Q: The target is a glutaredoxin domain-containing protein: MNVKVYSKVNCFPCKLTKRWLSEHNVNYDYEEFDPKEEADYAVVRERLMEYGFMSFPVVTITDDENNVINKWSGFAPNKLKSLIK

The starting binder is an antibody Fv, numbered sequentially along each chain: VH: DVQLQESGPSLVKPSQTLSLTCSVTGDSIKSNFWSWIRKFPGNRLEYMGYVDDEGNPHYNPSLKSRISITRDTSKNQYYLDLNSVTTEDTATYYCANELLEYWGQGTLVTVSA VL: DIVLTQSPATLSVTPGNSVSLSCRASQSVYRYLHWYQQKSHESPRLLIKYASQLASGIPSRFRGRGRGTRFRLSINSVETEDFGMYFCQQFLSNNMTFGGGTKLEIK

Modelled complex:
């Protein structure tokens, strides 16, 4: 099970999500985008909008076969709790 | 239940450093973010900054040359130092947790000759 | 900085009537906006989390709505204990900001 966090610079809810995962010893990939780096940011933002998310952070959970098991946006402790069993 | 309590002098002279302590009970400060906010006469609130769960500060850019926020996890306290104060720094100072759900009572600091 | 503009600056109301307070952000803050009440000689009290979630212990007559750049706080059937200052606050940015406040006073 692979946890990935999409975030952007200067994003407080993104920092809270990262802190929660680290505090609970959940392994995760963290990717931070700078709105001033227009090309990279635009691609990720559009992909996340295709998932139906308008804001950062976005968390995705994939299995070992890269199937998306779950996804959400925002700092969501109730959803994050499912990762520690 | 998290509780926060500000302490420090109520009167500071211009050009000196304003130093405040926030004592936190009911939770460890190690794994959380901790904030300082002030309220000026006339009901304007200003977010001053925070110290994160790794002890790194983040400051309001308008204060960055004068402000220091630090912590001591062994005492479960965090601190505000504001250098070179003027009468315009007269305000009620509050400490608060990461999402500003729990606030201290506030302490009025007057900057006067 | 993300500027939050609250209106009106003062709102006079007779208890029992309902009111709506406005907060506008200079850029989208999505739902990363809190509302606070502050009465004289008290610390601010969190009323609404994430634009629309009622904070613990807050009466259901308070309601938040909005996202992006436009937010409103509604108080249904204002009670005498509701008079005081109301502030919005964004926490999208590490450089958090507050609105200038709306004073709710008795008419």
């Amino acid at each position: 099970m692979n946890v990935k966090v999409y975030s952007k610079v200067n994003c407080f809810p993104c920092k809270l999500t990262k802190r929660w995962l680290s505090e609970h010893n959940v392994n995760y990939d963290y990717e931070e985008f700078d709105p001033k780096e227009e090309a990279d940011y635009a691609v990720v933002r559009e992909r996340l909008m295709e998932y139906g998310f308008m804001s950062f952070p976005v968390v995705t959970i994939t299995d070992d076969e890269n199937n998306v098991i779950n996804k959400w946006s925002g700092f969501a402790p109730n959803k994050l709790k499912s990762l520690i069993k | 239940d998290v509780q926060l309590q500000e302490s420090g002098p109520s009167l500071v002279k211009p050009s000196q450093t304003l130093s405040l302590t926030c004592s936190v009970t009911g939770d460890s400060i190690k794994s959380n973010f901790w904030s300082w906010i002030r309220k000026f006469p006339g009901n304007r609130l200003e977010y001053m900054g925070y110290v994160d769960d790794e002890g790194n500060p983040h400051y309001n850019p308008s204060l960055k040359s004068r402000i220091s926020i630090t912590r001591d996890t062994s005492k479960n306290q965090y601190y505000l130092d504001l250098n070179s104060v003027t009468t315009e720094d007269t305000a009620t100072y509050y400490c608060a947790n990461e999402l500003l759900e729990y606030w201290g009572q506030g302490t009025l600091v007057t900057v006067s000759a | 900085d993300i500027v939050l503009t609250q209106s009106p600056a003062t709102l006079s109301v007779t208890p029992g009537n309902s009111v709506s307070l406005s907060c506008r952000a200079s850029q989208s803050v999505y739902r990363y906006l809190h509302w606070y009440q502050q009465k004289s000689h008290e610390s601010p009290r969190l009323l609404i989390k994430y634009a629309s979630q009622l904070a613990s212990g807050i009466p259901s007559r308070f309601r938040g709505r909005g996202r992006g750049t436009r937010f409103r706080l509604s108080i249904n059937s204002v009670e005498t204990e509701d008079f005081g200052m109301y502030f919005c606050q964004q926490f999208l940015s590490n450089n958090m900001t507050f609105g200038g406040g709306t004073k709710l006073e008795i008419k």

Where do they meet?

A: At a target helix carrying F12, P13, K15, L16, R19 and E23, beside strand residue K8 and loops around N10, F56 and G74. All structures and outcomes here are computed rather than measured, so they may be mistaken.

Q: Does light-chain Y32->R improve affinity?

A: No, predicted affinity drops sharply. The tyrosine rests against target P13 and G74 and hydrogen-bonds to the F56 backbone. Arginine yields no reliable pose, perhaps because a flexible, charged side chain cannot stand in for that ring.

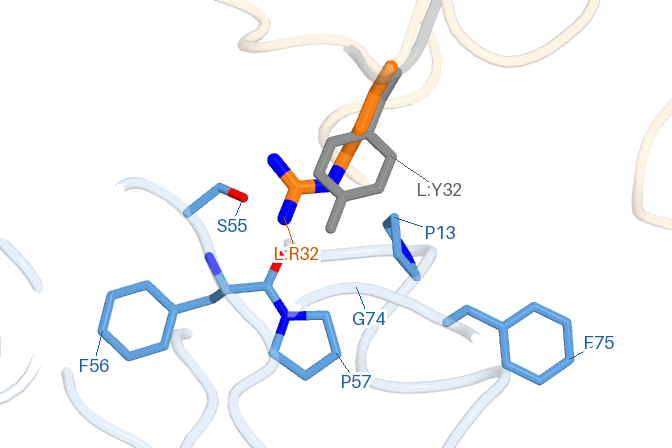
Light-chain Y32->R overlaid on the earlier pose, with the old side chain gray, the new orange, and target residues including P13, F56 and G74 blue. Here and below, any dashes link polar atoms that lie close in one sampled model; a bond that most other predictions lack is treated as absent in the text.

Q: Is light-chain M96->Q better, worse or a tie?

A: Better, by prediction, and it becomes the running best. Methionine lies against target F12, whereas glutamine only grazes it, and heavy-chain N32 loses its hydrogen bond to target R19. These contacts don't explain the gain.

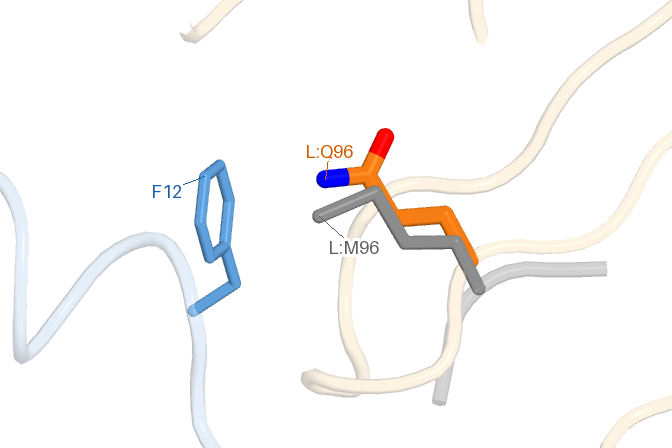
Light-chain M96->Q beside target F12.

Q: Does heavy-chain L99->Y with light-chain L92->P/S93->D make a stronger or weaker binder?

A: A far weaker one is predicted, with no dependable pose. L99 contacts target L16 and F75, L92 bonds backbone to backbone with target F12, and S93 is peripheral. Tyrosine may crowd the interface, or proline distort the loop.

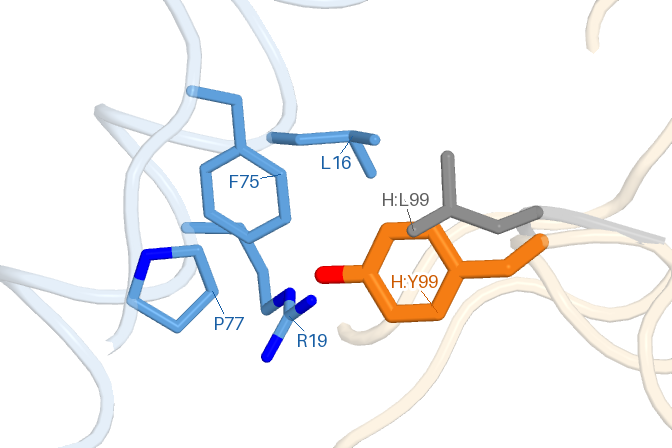
Heavy-chain L99->Y overlaid on the earlier pose, near target L16 and F75.

Q: Does heavy-chain S31->W/N32->D/Y50->I help affinity?

A: No, computed affinity falls steeply, and the placement is uncertain. The original residues meet target E23, R19 (faintly) and F12, respectively. Losing the ring beside F12 could matter, but no replacement is isolated.

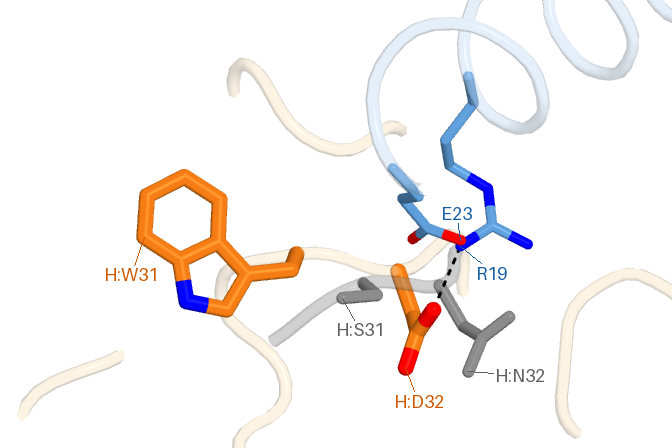
Heavy-chain S31->W/N32->D near target R19 and E23.

Q: How would you tag heavy-chain S31->E/F33->A with light-chain Y32->F?

A: Far worse, with no convincing predicted pose. Alanine removes a ring spanning target F12, K15, L16 and R19; phenylalanine lacks the hydroxyl that bonds to target F56; glutamate brings like charge near target E23. Any could contribute.

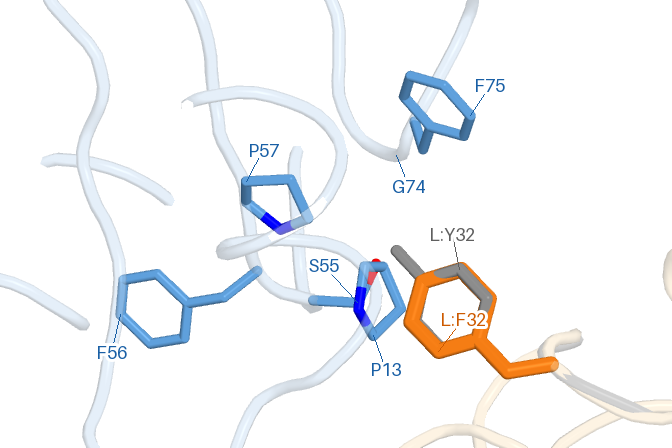
Light-chain Y32->F overlaid on the earlier pose, near target P13, F56 and G74.

Q: Stronger or weaker with heavy-chain Y50->N/D53->L and light-chain Y50->Q?

A: Much weaker in the prediction, and the new contacts are unresolved. Heavy-chain Y50 and D53 lie against target F12 and R19, while light-chain Y50 skims target F75. A polar residue by F12 and a greasy one by R19 plausibly mismatch both.

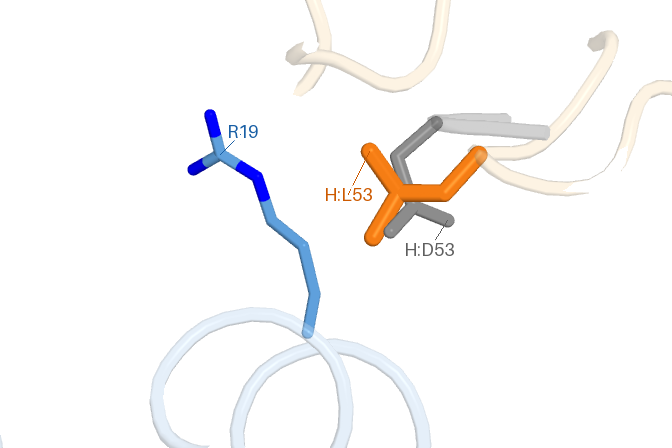
Heavy-chain D53->L beside target R19.

Q: Can you tell me whether heavy-chain F33->W improves affinity?

A: Modelled affinity drops. Tryptophan keeps the contacts with target F12, K15, L16 and R19, but heavy-chain E98 loses touch with L16. The larger ring may disturb neighbouring packing.

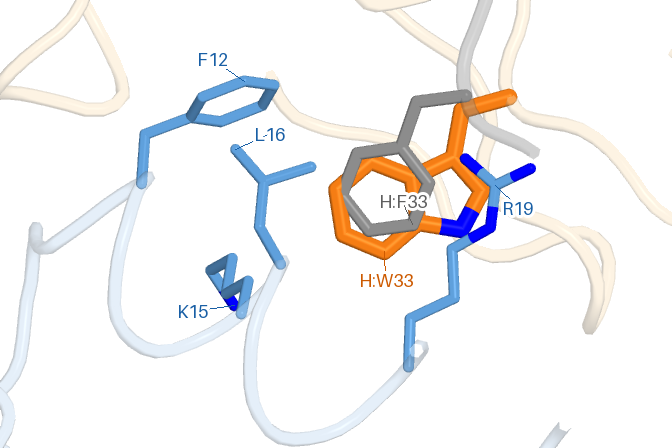
Heavy-chain F33->W against target F12, K15, L16 and R19.

Q: Better, worse or tied for light-chain L92->F?

A: About a tie in predicted binding, so leucine stays. Phenylalanine keeps the backbone bond to target F12 and reaches K8 and C11, while heavy-chain D53 gains contact with target E23. Extra contact need not bring a benefit.

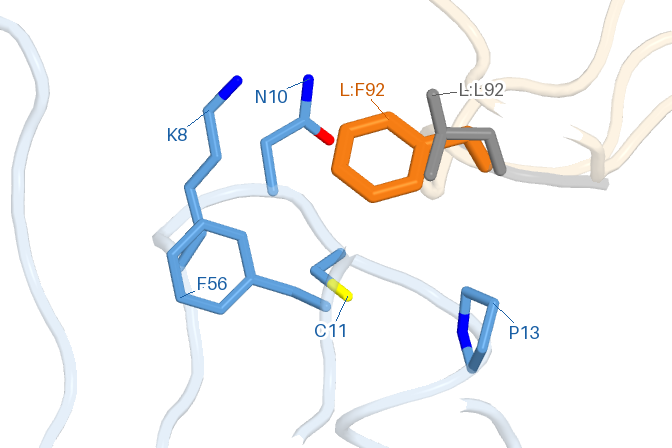
Light-chain L92->F near target K8 and C11.

Q: Which describes heavy-chain S31->R/E98->Q with light-chain F91->D: stronger or weaker?

A: Weaker, as modelled. Position 31 trades target E23 for a backbone hydrogen bond with R19, E98's salt bridge to R19 becomes a hydrogen bond, and aspartate sits against nonpolar target F12. The latter two changes look costly, and some packing on target L16 and G74 also disappears.

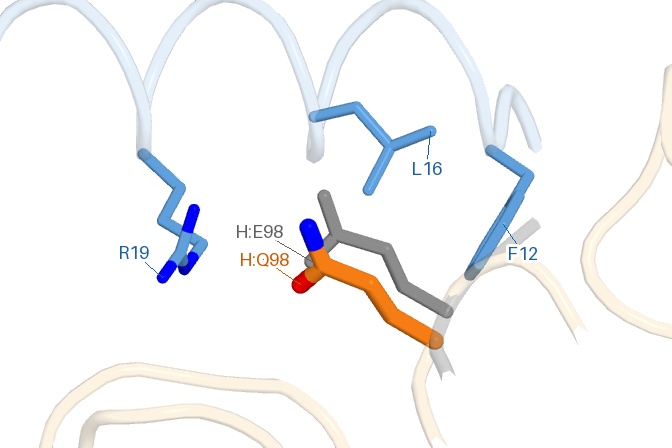
Heavy-chain E98->Q near target L16 and R19.

Q: Does affinity rise with light-chain N94->D?

A: No, predicted affinity is roughly steady, so the running best stands. Aspartate keeps a backbone link to target N10 and adds a salt bridge to K15, while light-chain Y30 gains a bond to target M54. The cost of shedding water from the charges may offset these gains.

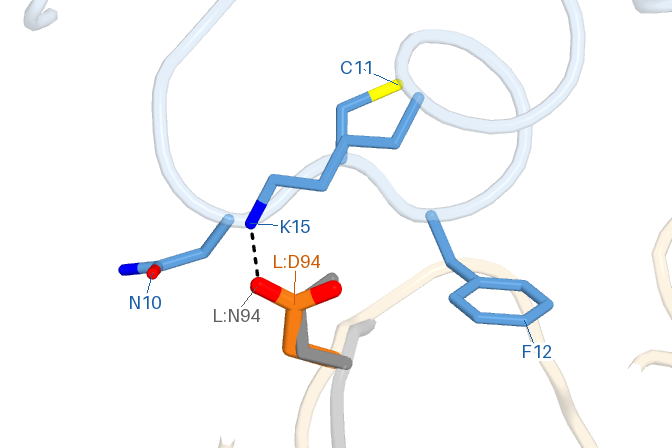
Light-chain N94->D near target N10 and K15.

Q: What tag fits heavy-chain F33->Y/D53->R with light-chain L92->T?

A: Far worse, and no trustworthy pose is predicted. F33 and D53 both touch target R19, and L92 bonds to target F12's backbone. The new arginine may repel R19, though the other replacements could share the blame.

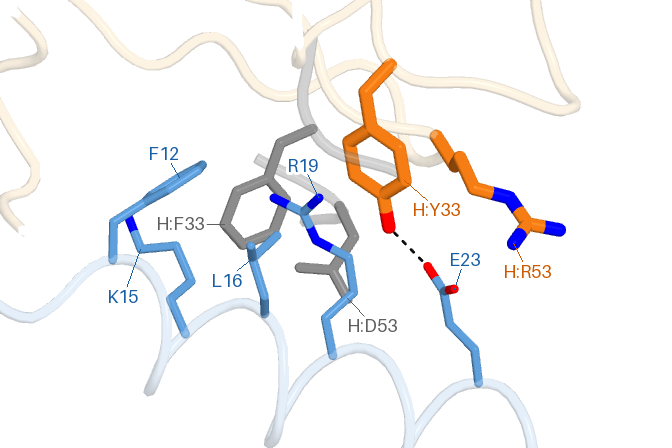
Heavy-chain F33->Y/D53->R near target F12, R19 and E23.

Q: Is heavy-chain L99->E with light-chain Y32->L/Y50->D stronger or weaker than the running best?

A: It is expected to be far weaker, with no settled pose. Acids replace residues beside nonpolar target L16 and F75, and leucine cannot reproduce Y32's hydrogen bond to target F56. Both are plausible penalties.

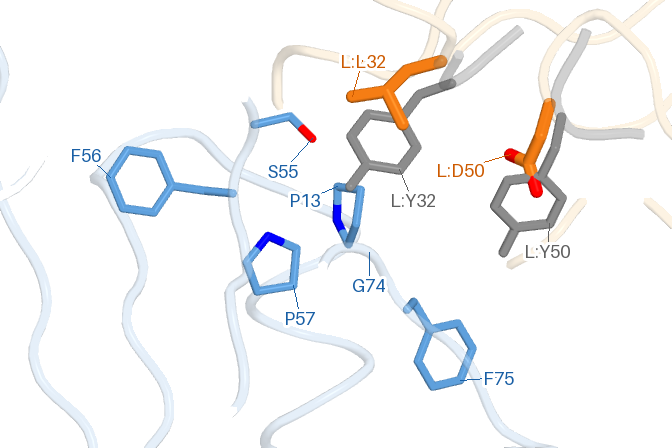
Light-chain Y32->L/Y50->D overlaid on the earlier pose, near target F56, G74 and F75.

Q: Does heavy-chain F33->Y with light-chain Y50->I/S93->Q improve binding?

A: No, predicted binding weakens greatly. Y33 bonds to target K15's backbone but leaves L16, isoleucine loses the faint contact with target F75, and glutamine leans on target N10. The pose shifts, and light-chain Y32 lets go of target F56 and G74, which may explain much of the loss.

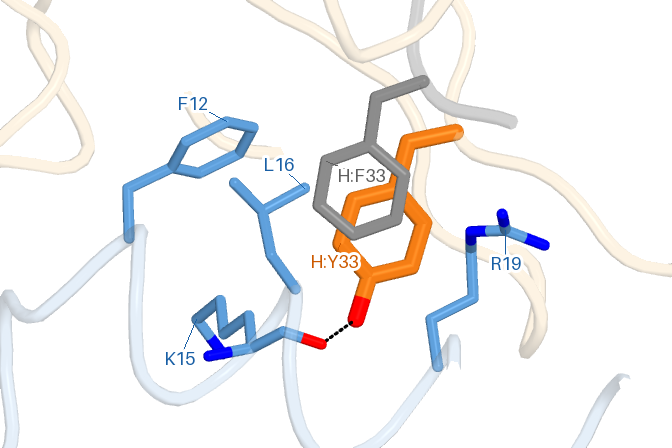
Heavy-chain F33->Y beside target F12, K15, L16 and R19.

Q: Is light-chain F91->H better, worse or level?

A: Worse, by computation. Phenylalanine only brushes target F12 and P13; histidine packs against F12, but heavy-chain L99 loses target L16. A more polar ring may suit this nonpolar patch poorly.

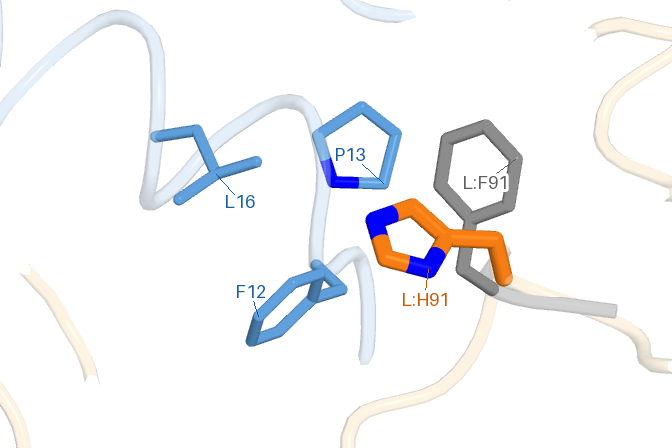
Light-chain F91->H near target F12, P13 and L16.

Q: Does heavy-chain F33->V strengthen or weaken binding?

A: It is predicted to weaken it greatly. Valine retains target F12 but not K15, L16 or R19, presumably lacking the reach. A new salt bridge from heavy-chain D52 to K15 doesn't compensate.

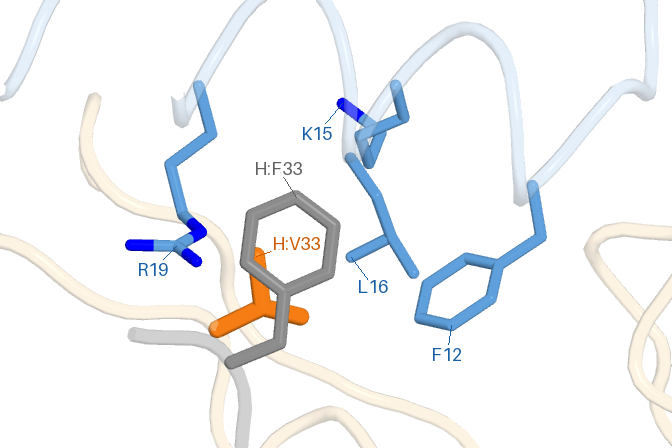
Heavy-chain F33->V beside target F12, K15, L16 and R19.

Q: Is affinity higher with heavy-chain F33->Y and light-chain Y30->H/L92->I?

A: No, computed affinity drops. Y33 still spans the target helix, H30 still meets target S55, and I92 keeps the backbone bond to target F12, so the contacts leave this unexplained.

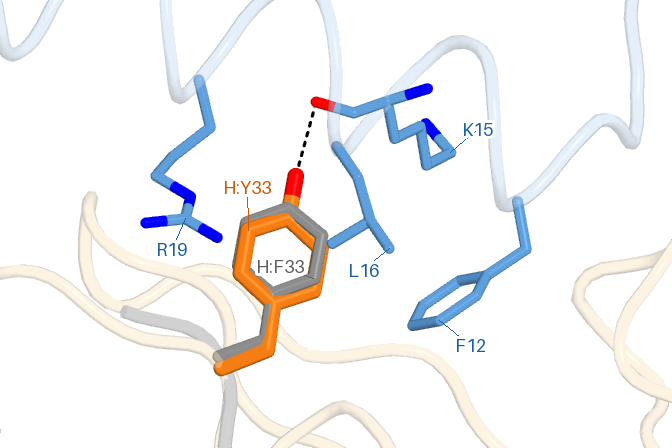
Heavy-chain F33->Y with target F12, K15, L16 and R19.

Q: How do you tag heavy-chain D53->N with light-chain L92->D/N94->D?

A: Better in the prediction, and all three carry forward. N53 stays against target R19 and adds a hydrogen bond to E23, which aspartate may have repelled. D92 and D94 keep backbone bonds while forming salt bridges to target K8 and K15. Since N94->D alone ties, the gain probably needs at least one of the others.

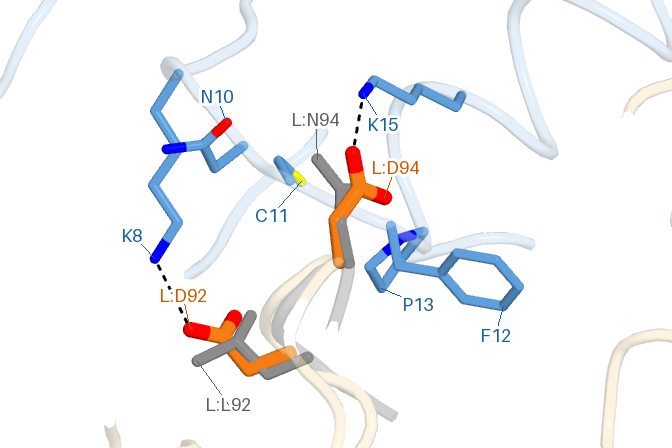
Light-chain L92->D/N94->D near target K8, N10, F12 and K15.

Q: Stronger or weaker with heavy-chain N32->F and light-chain R31->S/N95->D?

A: Stronger, as predicted, making it the running best. F32 swaps a hydrogen bond to target R19 for packing, which may suit arginine's flat, charged group. Light-chain position 31 has no stable contact either way, D95 grazes target N10, and light-chain S93 and D94 gain hydrogen bonds to N10. The credit cannot be divided.

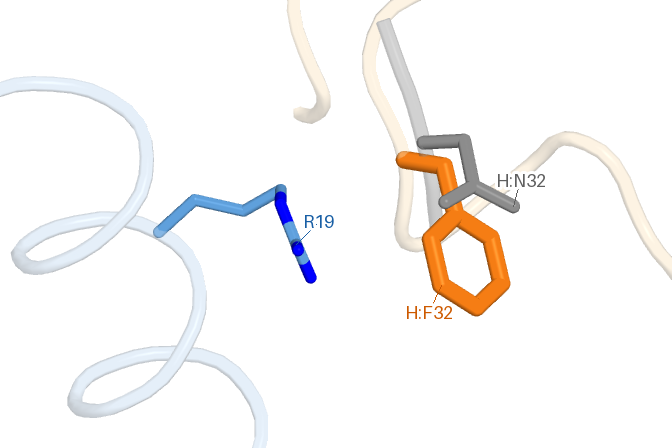
Heavy-chain N32->F beside target R19.

Q: Which design is best overall?

A: The one with heavy-chain N32->F/D53->N and light-chain R31->S/L92->D/N94->D/N95->D/M96->Q, predicted to bind far better than the start through a confidently modelled interface: VH: DVQLQESGPSLVKPSQTLSLTCSVTGDSIKSFFWSWIRKFPGNRLEYMGYVDNEGNPHYNPSLKSRISITRDTSKNQYYLDLNSVTTEDTATYYCANELLEYWGQGTLVTVSA VL: DIVLTQSPATLSVTPGNSVSLSCRASQSVYSYLHWYQQKSHESPRLLIKYASQLASGIPSRFRGRGRGTRFRLSINSVETEDFGMYFCQQFDSDDQTFGGGTKLEIK

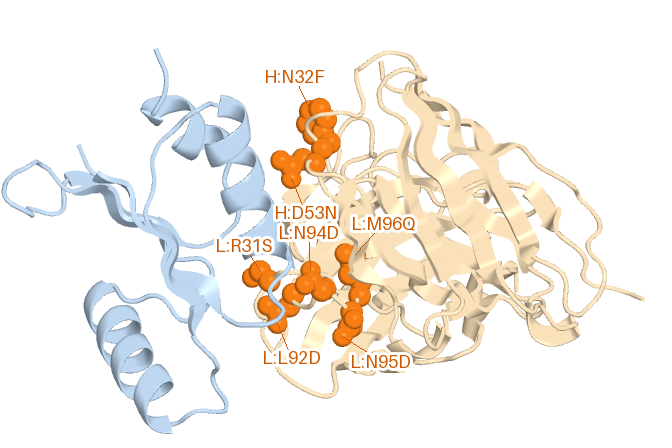
The final complex, with the target pale blue, the binder pale orange and changed side chains as orange spheres.

Q: What does this target want from a binder?

A: The predictions favor a nonpolar centre with a matched polar rim. Heavy-chain F33 spans the target helix and outperforms both tryptophan and valine. Heavy-chain Y50 and L99 and light-chain F91 cover target F12, L16 and F75, while light-chain Y32 offers a ring to target P13 and a hydroxyl to the F56 backbone. Light-chain 96 is an exception, preferring glutamine to methionine beside target F12.

At the rim, the favored combinations place acids at light-chain 92 and 94 opposite target K8 and K15, preserve that loop's backbone bonds, and put an amide at heavy-chain 53 by target E23. Target R19 is met by an acid at heavy-chain 98 and a ring at heavy-chain 32.

The predictions argue against resizing heavy-chain F33, replacing light-chain Y32 or making light-chain F91 polar. Less certainly, because the evidence comes from combined replacements, they also disfavor tyrosine at heavy-chain 33, arginine at heavy-chain 53, and giving up heavy-chain Y50 or L99.